Client: My target is a winged helix-turn-helix domain-containing protein from Thermoplasmata: MDVSRMFGESAGKVWNYLMERGPSSERKLRRKTKLEEREFFGAVGWLAREDKIAKERNIYMIGKTNLTWEIGSRAGKVWKALSIWGELSEDELSNLLDMERREVLSALGWLAREDKVEFVNNRWRLKEIIE

The starting binder is an antibody Fv: VH: QVQLVQSGAEVKKPGSSVKVSCKASGGISRRNAINWVRQAPGQGLEWMGGINPYEGVTNYAQKFQGRVTITADKSTSTAYMELSSLRSEDTAVYYCARKTSVGSSSYYAMDVWGQGTTVTVSS VL: QSVLTQPPSASGTPGQRVTISCSGSSSNIGAFPVNWYQQLPGTAPKLLIYDNNKRPSGVPDRFSGSKSGTSASLAISGLQSEDEADYYCAALISSLTELVFGGGIKLTVL

In silico complex, binder last:
Amino acid sequence: MDVSRMFGESAGKVWNYLMERGPSSERKLRRKTKLEEREFFGAVGWLAREDKIAKERNIYMIGKTNLTWEIGSRAGKVWKALSIWGELSEDELSNLLDMERREVLSALGWLAREDKVEFVNNRWRLKEIIE
Amino acid sequence: QVQLVQSGAEVKKPGSSVKVSCKASGGISRRNAINWVRQAPGQGLEWMGGINPYEGVTNYAQKFQGRVTITADKSTSTAYMELSSLRSEDTAVYYCARKTSVGSSSYYAMDVWGQGTTVTVSS
Amino acid sequence: QSVLTQPPSASGTPGQRVTISCSGSSSNIGAFPVNWYQQLPGTAPKLLIYDNNKRPSGVPDRFSGSKSGTSASLAISGLQSEDEADYYCAALISSLTELVFGGGIKLTVL
């Protein structure tokens, strides 16, 4: 499945809702956008990489992100794991890095926005470099 | 087809260092690391560490942290393992290994192995 | 540290089915796929089983792998004299982000 469709389209839904309705809780956002856990937390990571989403407690809002340290550092750990071990499922990444599944998903959304990862046969891997 | 060709056998004195090379003649995937595994005479397999040759990212077994340095030259598709402060118990066959991407979706399984490099540490 | 435990040796006669075990914990076998390696005398290890129970091309179907909880097994049916080798299980370990091998088991064919 194309990662841009998986996370990029979902990011658009979250962003549009926040543009129209203002700051919203995670619960409300997921309900109103009809996004499942993967798509929602991937979208958050994608938007954070674009510097378009902020979070205070459980409330998400449009704005310059305050999630770079949190999501960005986790993205670095996920990237390193994929560099060394090749292909890993979300559960394998969660166990290997001692990260919650939501945190793995947002890290993957961040990397997906950077065009660094792809998803094949239920596992994540780094994209090949074309020279 | 990927082949891993290692440098030749070495005889070293205690306290010195050894550097073993591992060339991947069939190509190297960004997704797969070159791993180093050693085997002392009559003993089992022991993972030492690995490197992604494109990124230079390394990961070392805790047992070898501080004594082992793994490097790579992306332009030659060659990885190197250097072990310092050699002791007699470092006498072993040193293997490089990696996952091949051709016709396989294996996860971190090492299906391509070098021929091994015997390192003997004696006075 | 969690270590993958294998019996030091096993034996069987030609035609017999033998089972080789590998015991771990929730931080290794319980969390990650198990691979198995065969090492014939004087040779480099060879991947025998990956992803718990899958065979690479060229490995006979009389070799099979399985995993239950924190334990893995390698079964060899129709045992042959050329199966006399050392066998290693391997998995990742979460707390150290390392690859760990079992201690190895010498299979003797009588």

How does it sit?

Consultant: All the structures and outcomes here are computed, and none has been measured. Numbering runs sequentially along each chain; H: and L: mark the binder's heavy and light chains, and target residues have no prefix.

The Fv covers the target helix bearing Trp79 to Trp85. CDR-H2 lies against Trp79, Lys80, Ser83 and Ile84, while H:Trp47, H:Tyr108, L:Leu92 and L:Leu99 gather around Trp85. CDR-H1 reaches Glu118 and the stretch from Arg125 to Ile129, and the light chain meets the helical residues Glu92, Asn95 and Leu96. Each variant is built on the incumbent, the best design so far, and compared with it.

Client: What does H:p.Tyr54Arg do?

Consultant: This CDR-H2 tyrosine just grazes Glu131. With arginine, predicted binding is far weaker, and no reliable pose emerges. The site may prefer an aromatic ring to a flexible, charged side chain, even with an acid nearby.

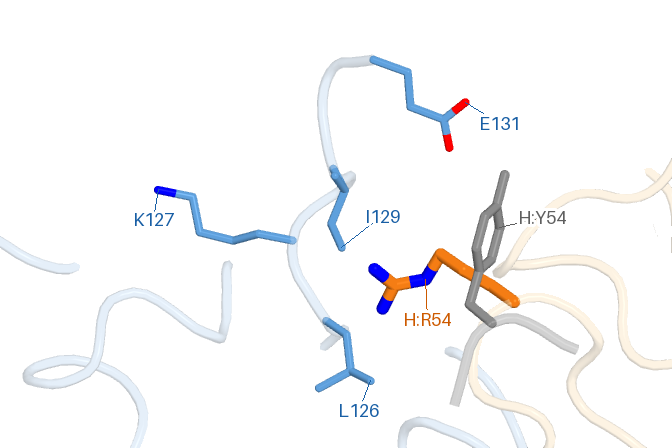
H:p.Tyr54Arg is shown with the old side chain gray, the new one orange, and target residues Leu126, Lys127, Ile129 and Glu131 blue. These views use one predicted model apiece and draw its polar contacts as dashes; only those that persist from model to model count as bonds in the text.

Client: And H:p.Asn52Phe, in the same loop?

Consultant: The asparagine rests against Ser83 and hydrogen-bonds to its backbone. The mutation weakens predicted binding greatly, leaving the Fv's placement uncertain. Phenylalanine cannot supply that bond, and its ring is probably too bulky so close to the helix.

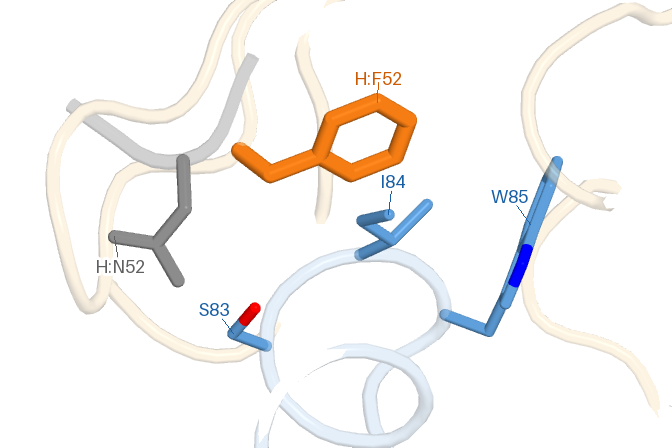
H:p.Asn52Phe appears beside target residues Ser83, Ile84 and Trp85.

Client: How about H:p.Arg31Asn?

Consultant: In CDR-H1, this arginine forms a salt bridge with Glu118 and touches Glu128 and the similarly charged Arg125. Predicted binding is about the same, so arginine stays. Asparagine trades those contacts for a hydrogen bond to the Leu126 backbone. That bond and reduced repulsion may offset the lost salt bridge.

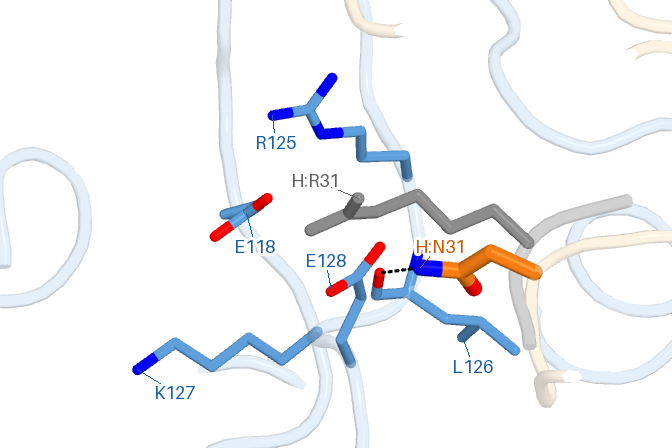
H:p.Arg31Asn is drawn with target residues Glu118, Arg125, Leu126 and Glu128.

Client: What happens with H:p.Tyr107Asn?

Consultant: The tyrosine, in CDR-H3, lies against Glu87 and Arg123. Predicted binding is stronger, and this variant becomes the incumbent. Asparagine hydrogen-bonds to the Ile84 backbone and contacts Trp85 and Gly86, while its own backbone bonds to that of Trp85. A short polar residue probably lets the loop settle at the helix end, where backbone groups often lack partners.

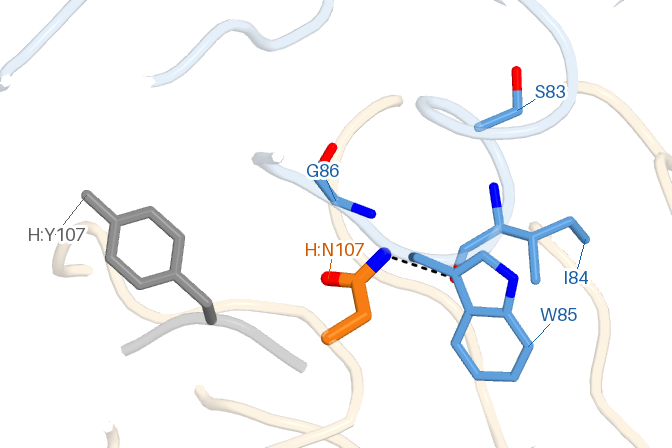
H:p.Tyr107Asn is shown near target residues Ser83 to Gly86, with the old binder overlaid on the new pose.

Client: What about H:p.Gly50Asp?

Consultant: This CDR-H2 glycine makes only marginal contact with Ile84. Aspartate gives far weaker predicted binding and no dependable pose. It likely forces both bulk and charge into a tight space beside hydrophobic Ile84 and Trp85.

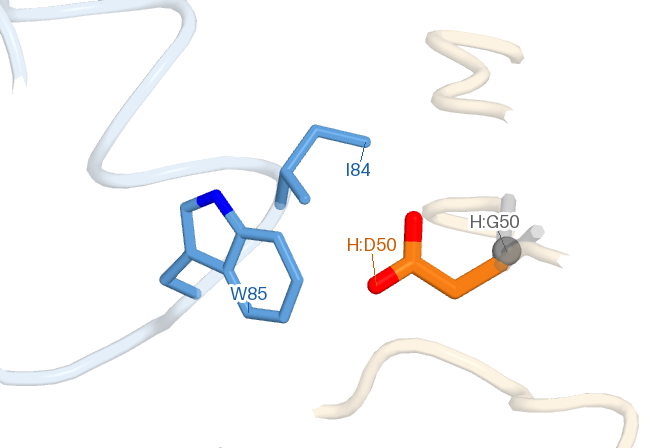
Target residues Ile84 and Trp85 are drawn beside H:p.Gly50Asp.

Client: How does H:p.Tyr54Phe compare?

Consultant: In the incumbent, the tyrosine leans on Ile129. Predicted binding is essentially unchanged, and the mutation is not kept. Phenylalanine preserves the Ile129 contact. Taken with the arginine variant, this suggests that the ring matters and the hydroxyl is dispensable.

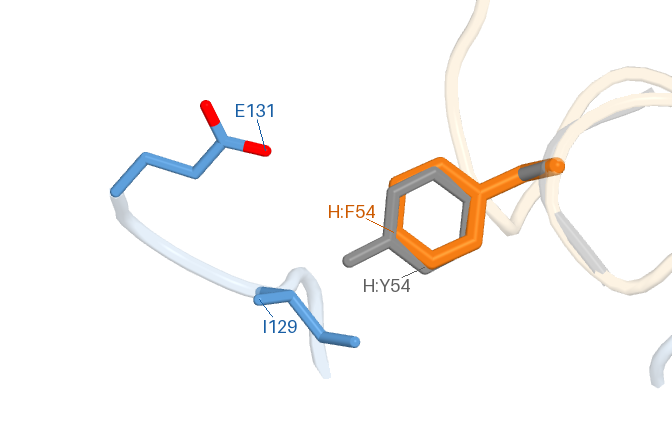
H:p.Tyr54Phe appears with target residues Ile129 and Glu131.

Client: On the light chain, what does L:p.Thr97Tyr do?

Consultant: This CDR-L3 threonine touches the target's Leu96. The variant is level with the incumbent in predicted binding and is set aside. Tyrosine contacts the target's Leu97 instead, apparently exchanging one hydrophobic contact for another of similar value.

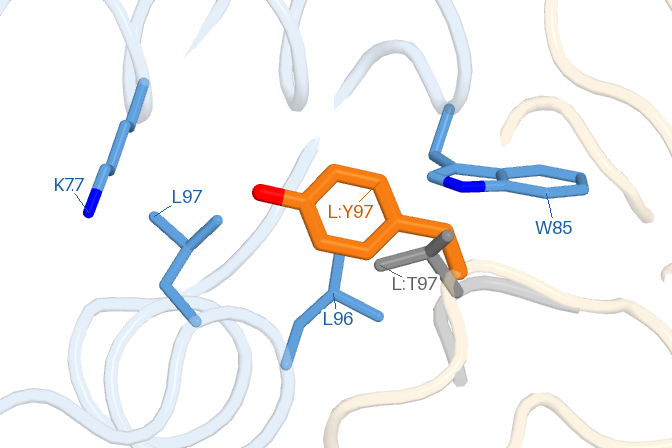
L:p.Thr97Tyr is shown among target residues Lys77, Trp85, Leu96 and Leu97.

Client: And L:p.Ser95Ile?

Consultant: The serine, also in CDR-L3, shares a backbone-to-backbone hydrogen bond with Leu96. Predicted binding hardly moves, so serine remains. Isoleucine keeps the bond and adds contact with Asp98, while H:Asn107 loses touch with Gly86. The position may be tolerant because its bond runs through the main chain.

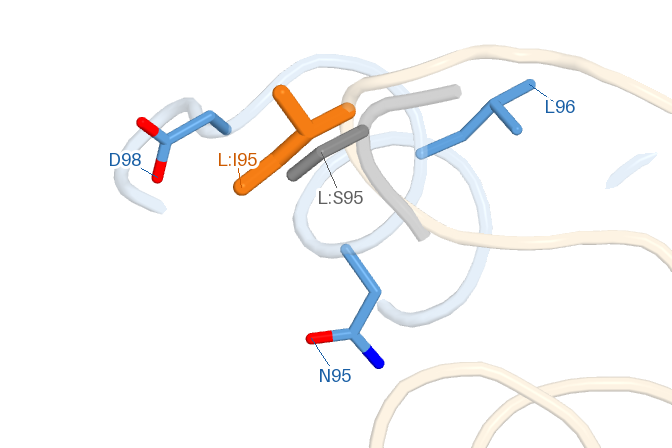
L:p.Ser95Ile is drawn with target residues Asn95, Leu96 and Asp98.

Client: What comes of L:p.Leu92Asp?

Consultant: This CDR-L3 leucine belongs to the group around Trp85. Predicted binding becomes much weaker, and the complex cannot be modelled with confidence. Aspartate presumably removes a nonpolar surface from the tryptophan and leaves a charge where water has poor access.

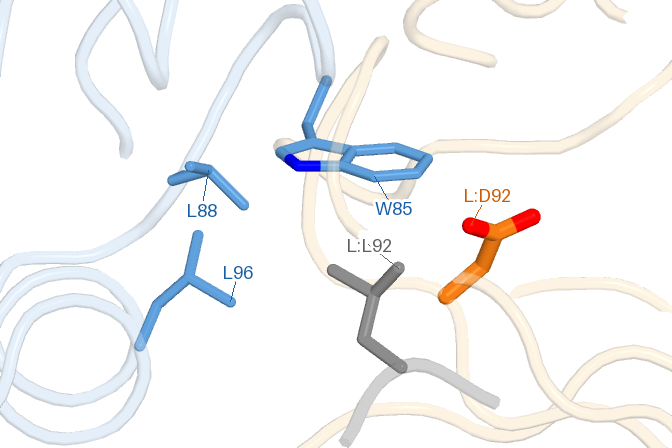
L:p.Leu92Asp is overlaid on the earlier design's pose, beside target residues Trp85, Leu88 and Leu96.

Client: How does H:p.Ser104Lys fare?

Consultant: The serine, in CDR-H3, only brushes Glu87. There is no real change in predicted binding, and the incumbent stands. Lysine finds no lasting partner, so a nearby acid does not guarantee a salt bridge. Elsewhere, H:Tyr54 gains a hydrogen bond to Glu131 and H:Asn107 loses its packing against Trp85 and Gly86, shifts that may cancel.

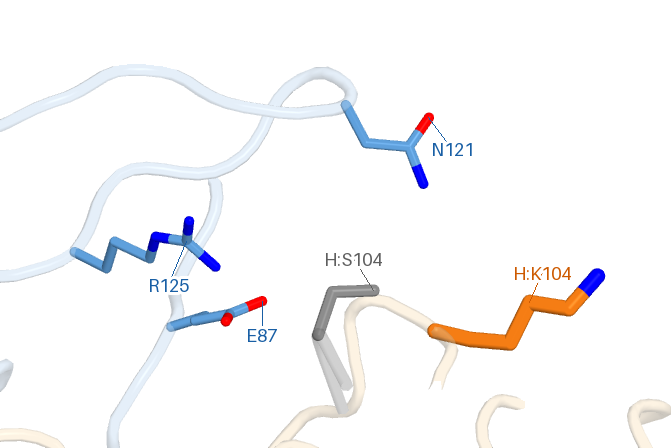
H:p.Ser104Lys appears with target residues Glu87, Asn121 and Arg125.

Client: What about L:p.Thr97Gly?

Consultant: This is again the threonine against Leu96. Glycine strengthens predicted binding and joins H:Asn107 in the incumbent. It only skims Trp85 and Leu96, so new contacts do not explain the gain. Since tyrosine was neutral, the benefit may come from backbone freedom or from having no side chain to accommodate.

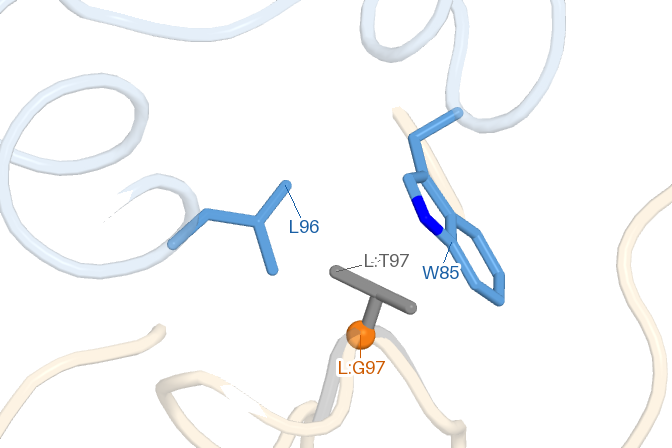
Target residues Trp85 and Leu96 are shown with L:p.Thr97Gly.

Client: And L:p.Ile93Asp?

Consultant: This CDR-L3 isoleucine has just a glancing contact with Leu96. The variant has stronger predicted binding and takes over as incumbent. Aspartate makes no consistent contact with the target, leaving the reason unclear. It might suit a water-facing position or influence the loop's shape.

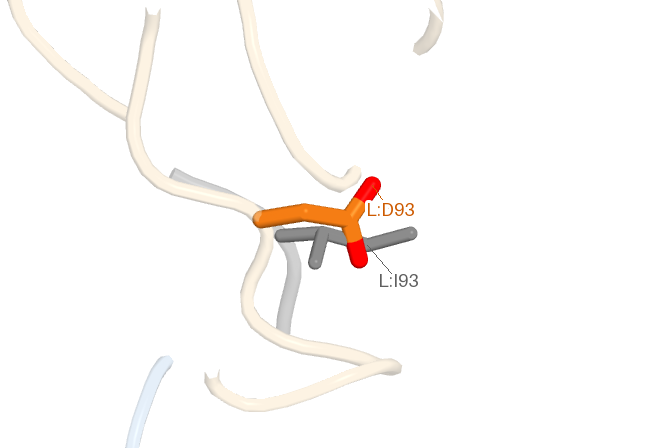
L:p.Ile93Asp is shown with no target residue near enough to draw.

Client: What does H:p.Asp111Gly do?

Consultant: This CDR-H3 aspartate has no regular partner on the target. Predicted binding stays about level, and the mutation is dropped. Glycine has no partner either, which may explain the indifference, although a contact between L:Ser94 and Asn95 disappears.

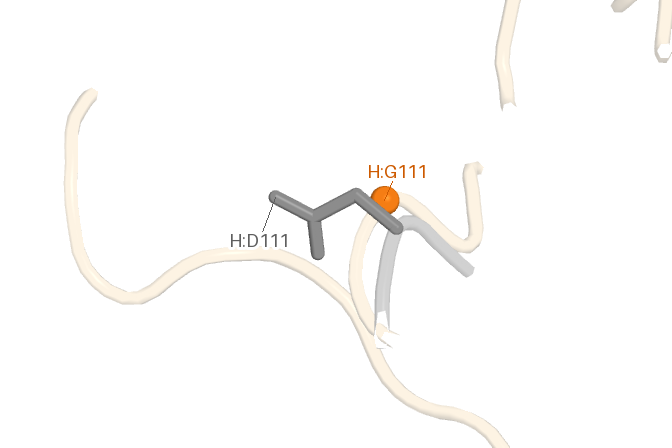
H:p.Asp111Gly appears without target residues, as none lies close enough.

Client: How about H:p.Asn107Ile?

Consultant: The incumbent's asparagine nestles against Ile84, Trp85 and Gly86, with hydrogen bonds to the Ile84 and Trp85 backbones. Predicted binding is weaker with isoleucine, so asparagine is retained. Isoleucine contacts Glu87 and Leu88 instead and, like the original tyrosine, makes neither bond. The position seems to reward a compact polar group over hydrophobic packing.

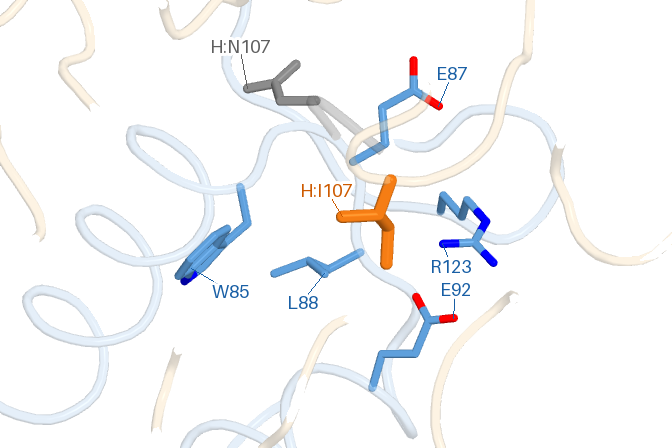
H:p.Asn107Ile is shown near target residues Trp85, Glu87 and Leu88, with the old binder overlaid on the new pose.

Client: And H:p.Val102Ser?

Consultant: This CDR-H3 valine does not consistently reach the target. Predicted binding is comparable, and the incumbent holds. Serine does not engage the target either, so the side chain probably contributes little to the interface.

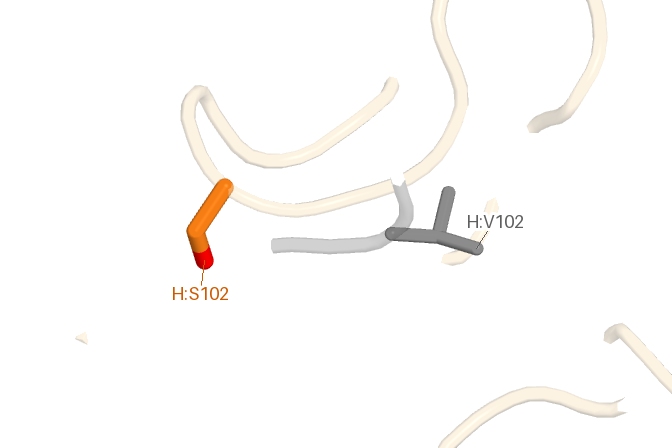
H:p.Val102Ser is shown with the old binder overlaid on the new pose and no target residue within drawing range.

Client: Which design is best overall?

Consultant: The one carrying H:p.Tyr107Asn + L:p.Ile93Asp + L:p.Thr97Gly, with far stronger predicted binding than the start and a confidently modelled interface: VH: QVQLVQSGAEVKKPGSSVKVSCKASGGISRRNAINWVRQAPGQGLEWMGGINPYEGVTNYAQKFQGRVTITADKSTSTAYMELSSLRSEDTAVYYCARKTSVGSSSNYAMDVWGQGTTVTVSS VL: QSVLTQPPSASGTPGQRVTISCSGSSSNIGAFPVNWYQQLPGTAPKLLIYDNNKRPSGVPDRFSGSKSGTSASLAISGLQSEDEADYYCAALDSSLGELVFGGGIKLTVL

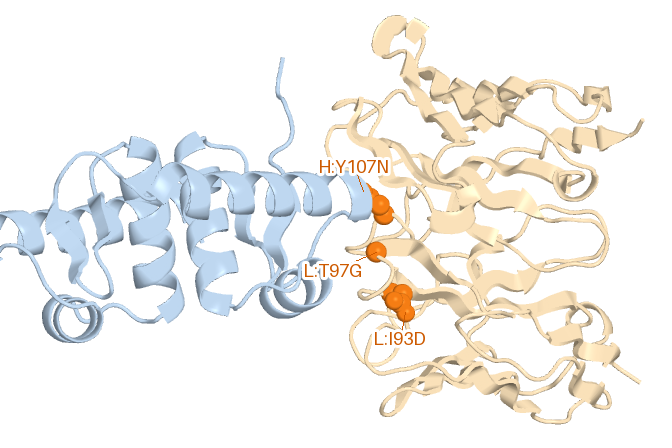
The whole final complex shows the target in pale blue, the binder in pale orange, and side chains that differ from the start as orange spheres.

Client: What does this target want from a binder?

Consultant: The predictions favor a hydrophobic enclosure for Trp85, formed by H:Trp47, H:Tyr108, L:Leu92 and L:Leu99, though only L:Leu92 was varied. Beside it, they favor compact polar side chains that bond to the target's backbone: H:Asn52 to Ser83, and H:Asn107 to Ile84. H:Val57 along that helix and L:Phe32 against Glu92 and Leu96 add packing whose importance is untested.

Around this core, the predictions prefer an aromatic ring at H:54 against Ile129, glycine at L:97, and aspartate over isoleucine at L:93, the latter two probably acting indirectly. H:31 accepts either a salt-bridging arginine or a hydrogen-bonding asparagine. The changes to avoid, on these predictions, are aspartate at H:50 or L:92 beside the hydrophobic core, arginine at H:54, and bulky or nonpolar replacements for the asparagines at H:52 and H:107.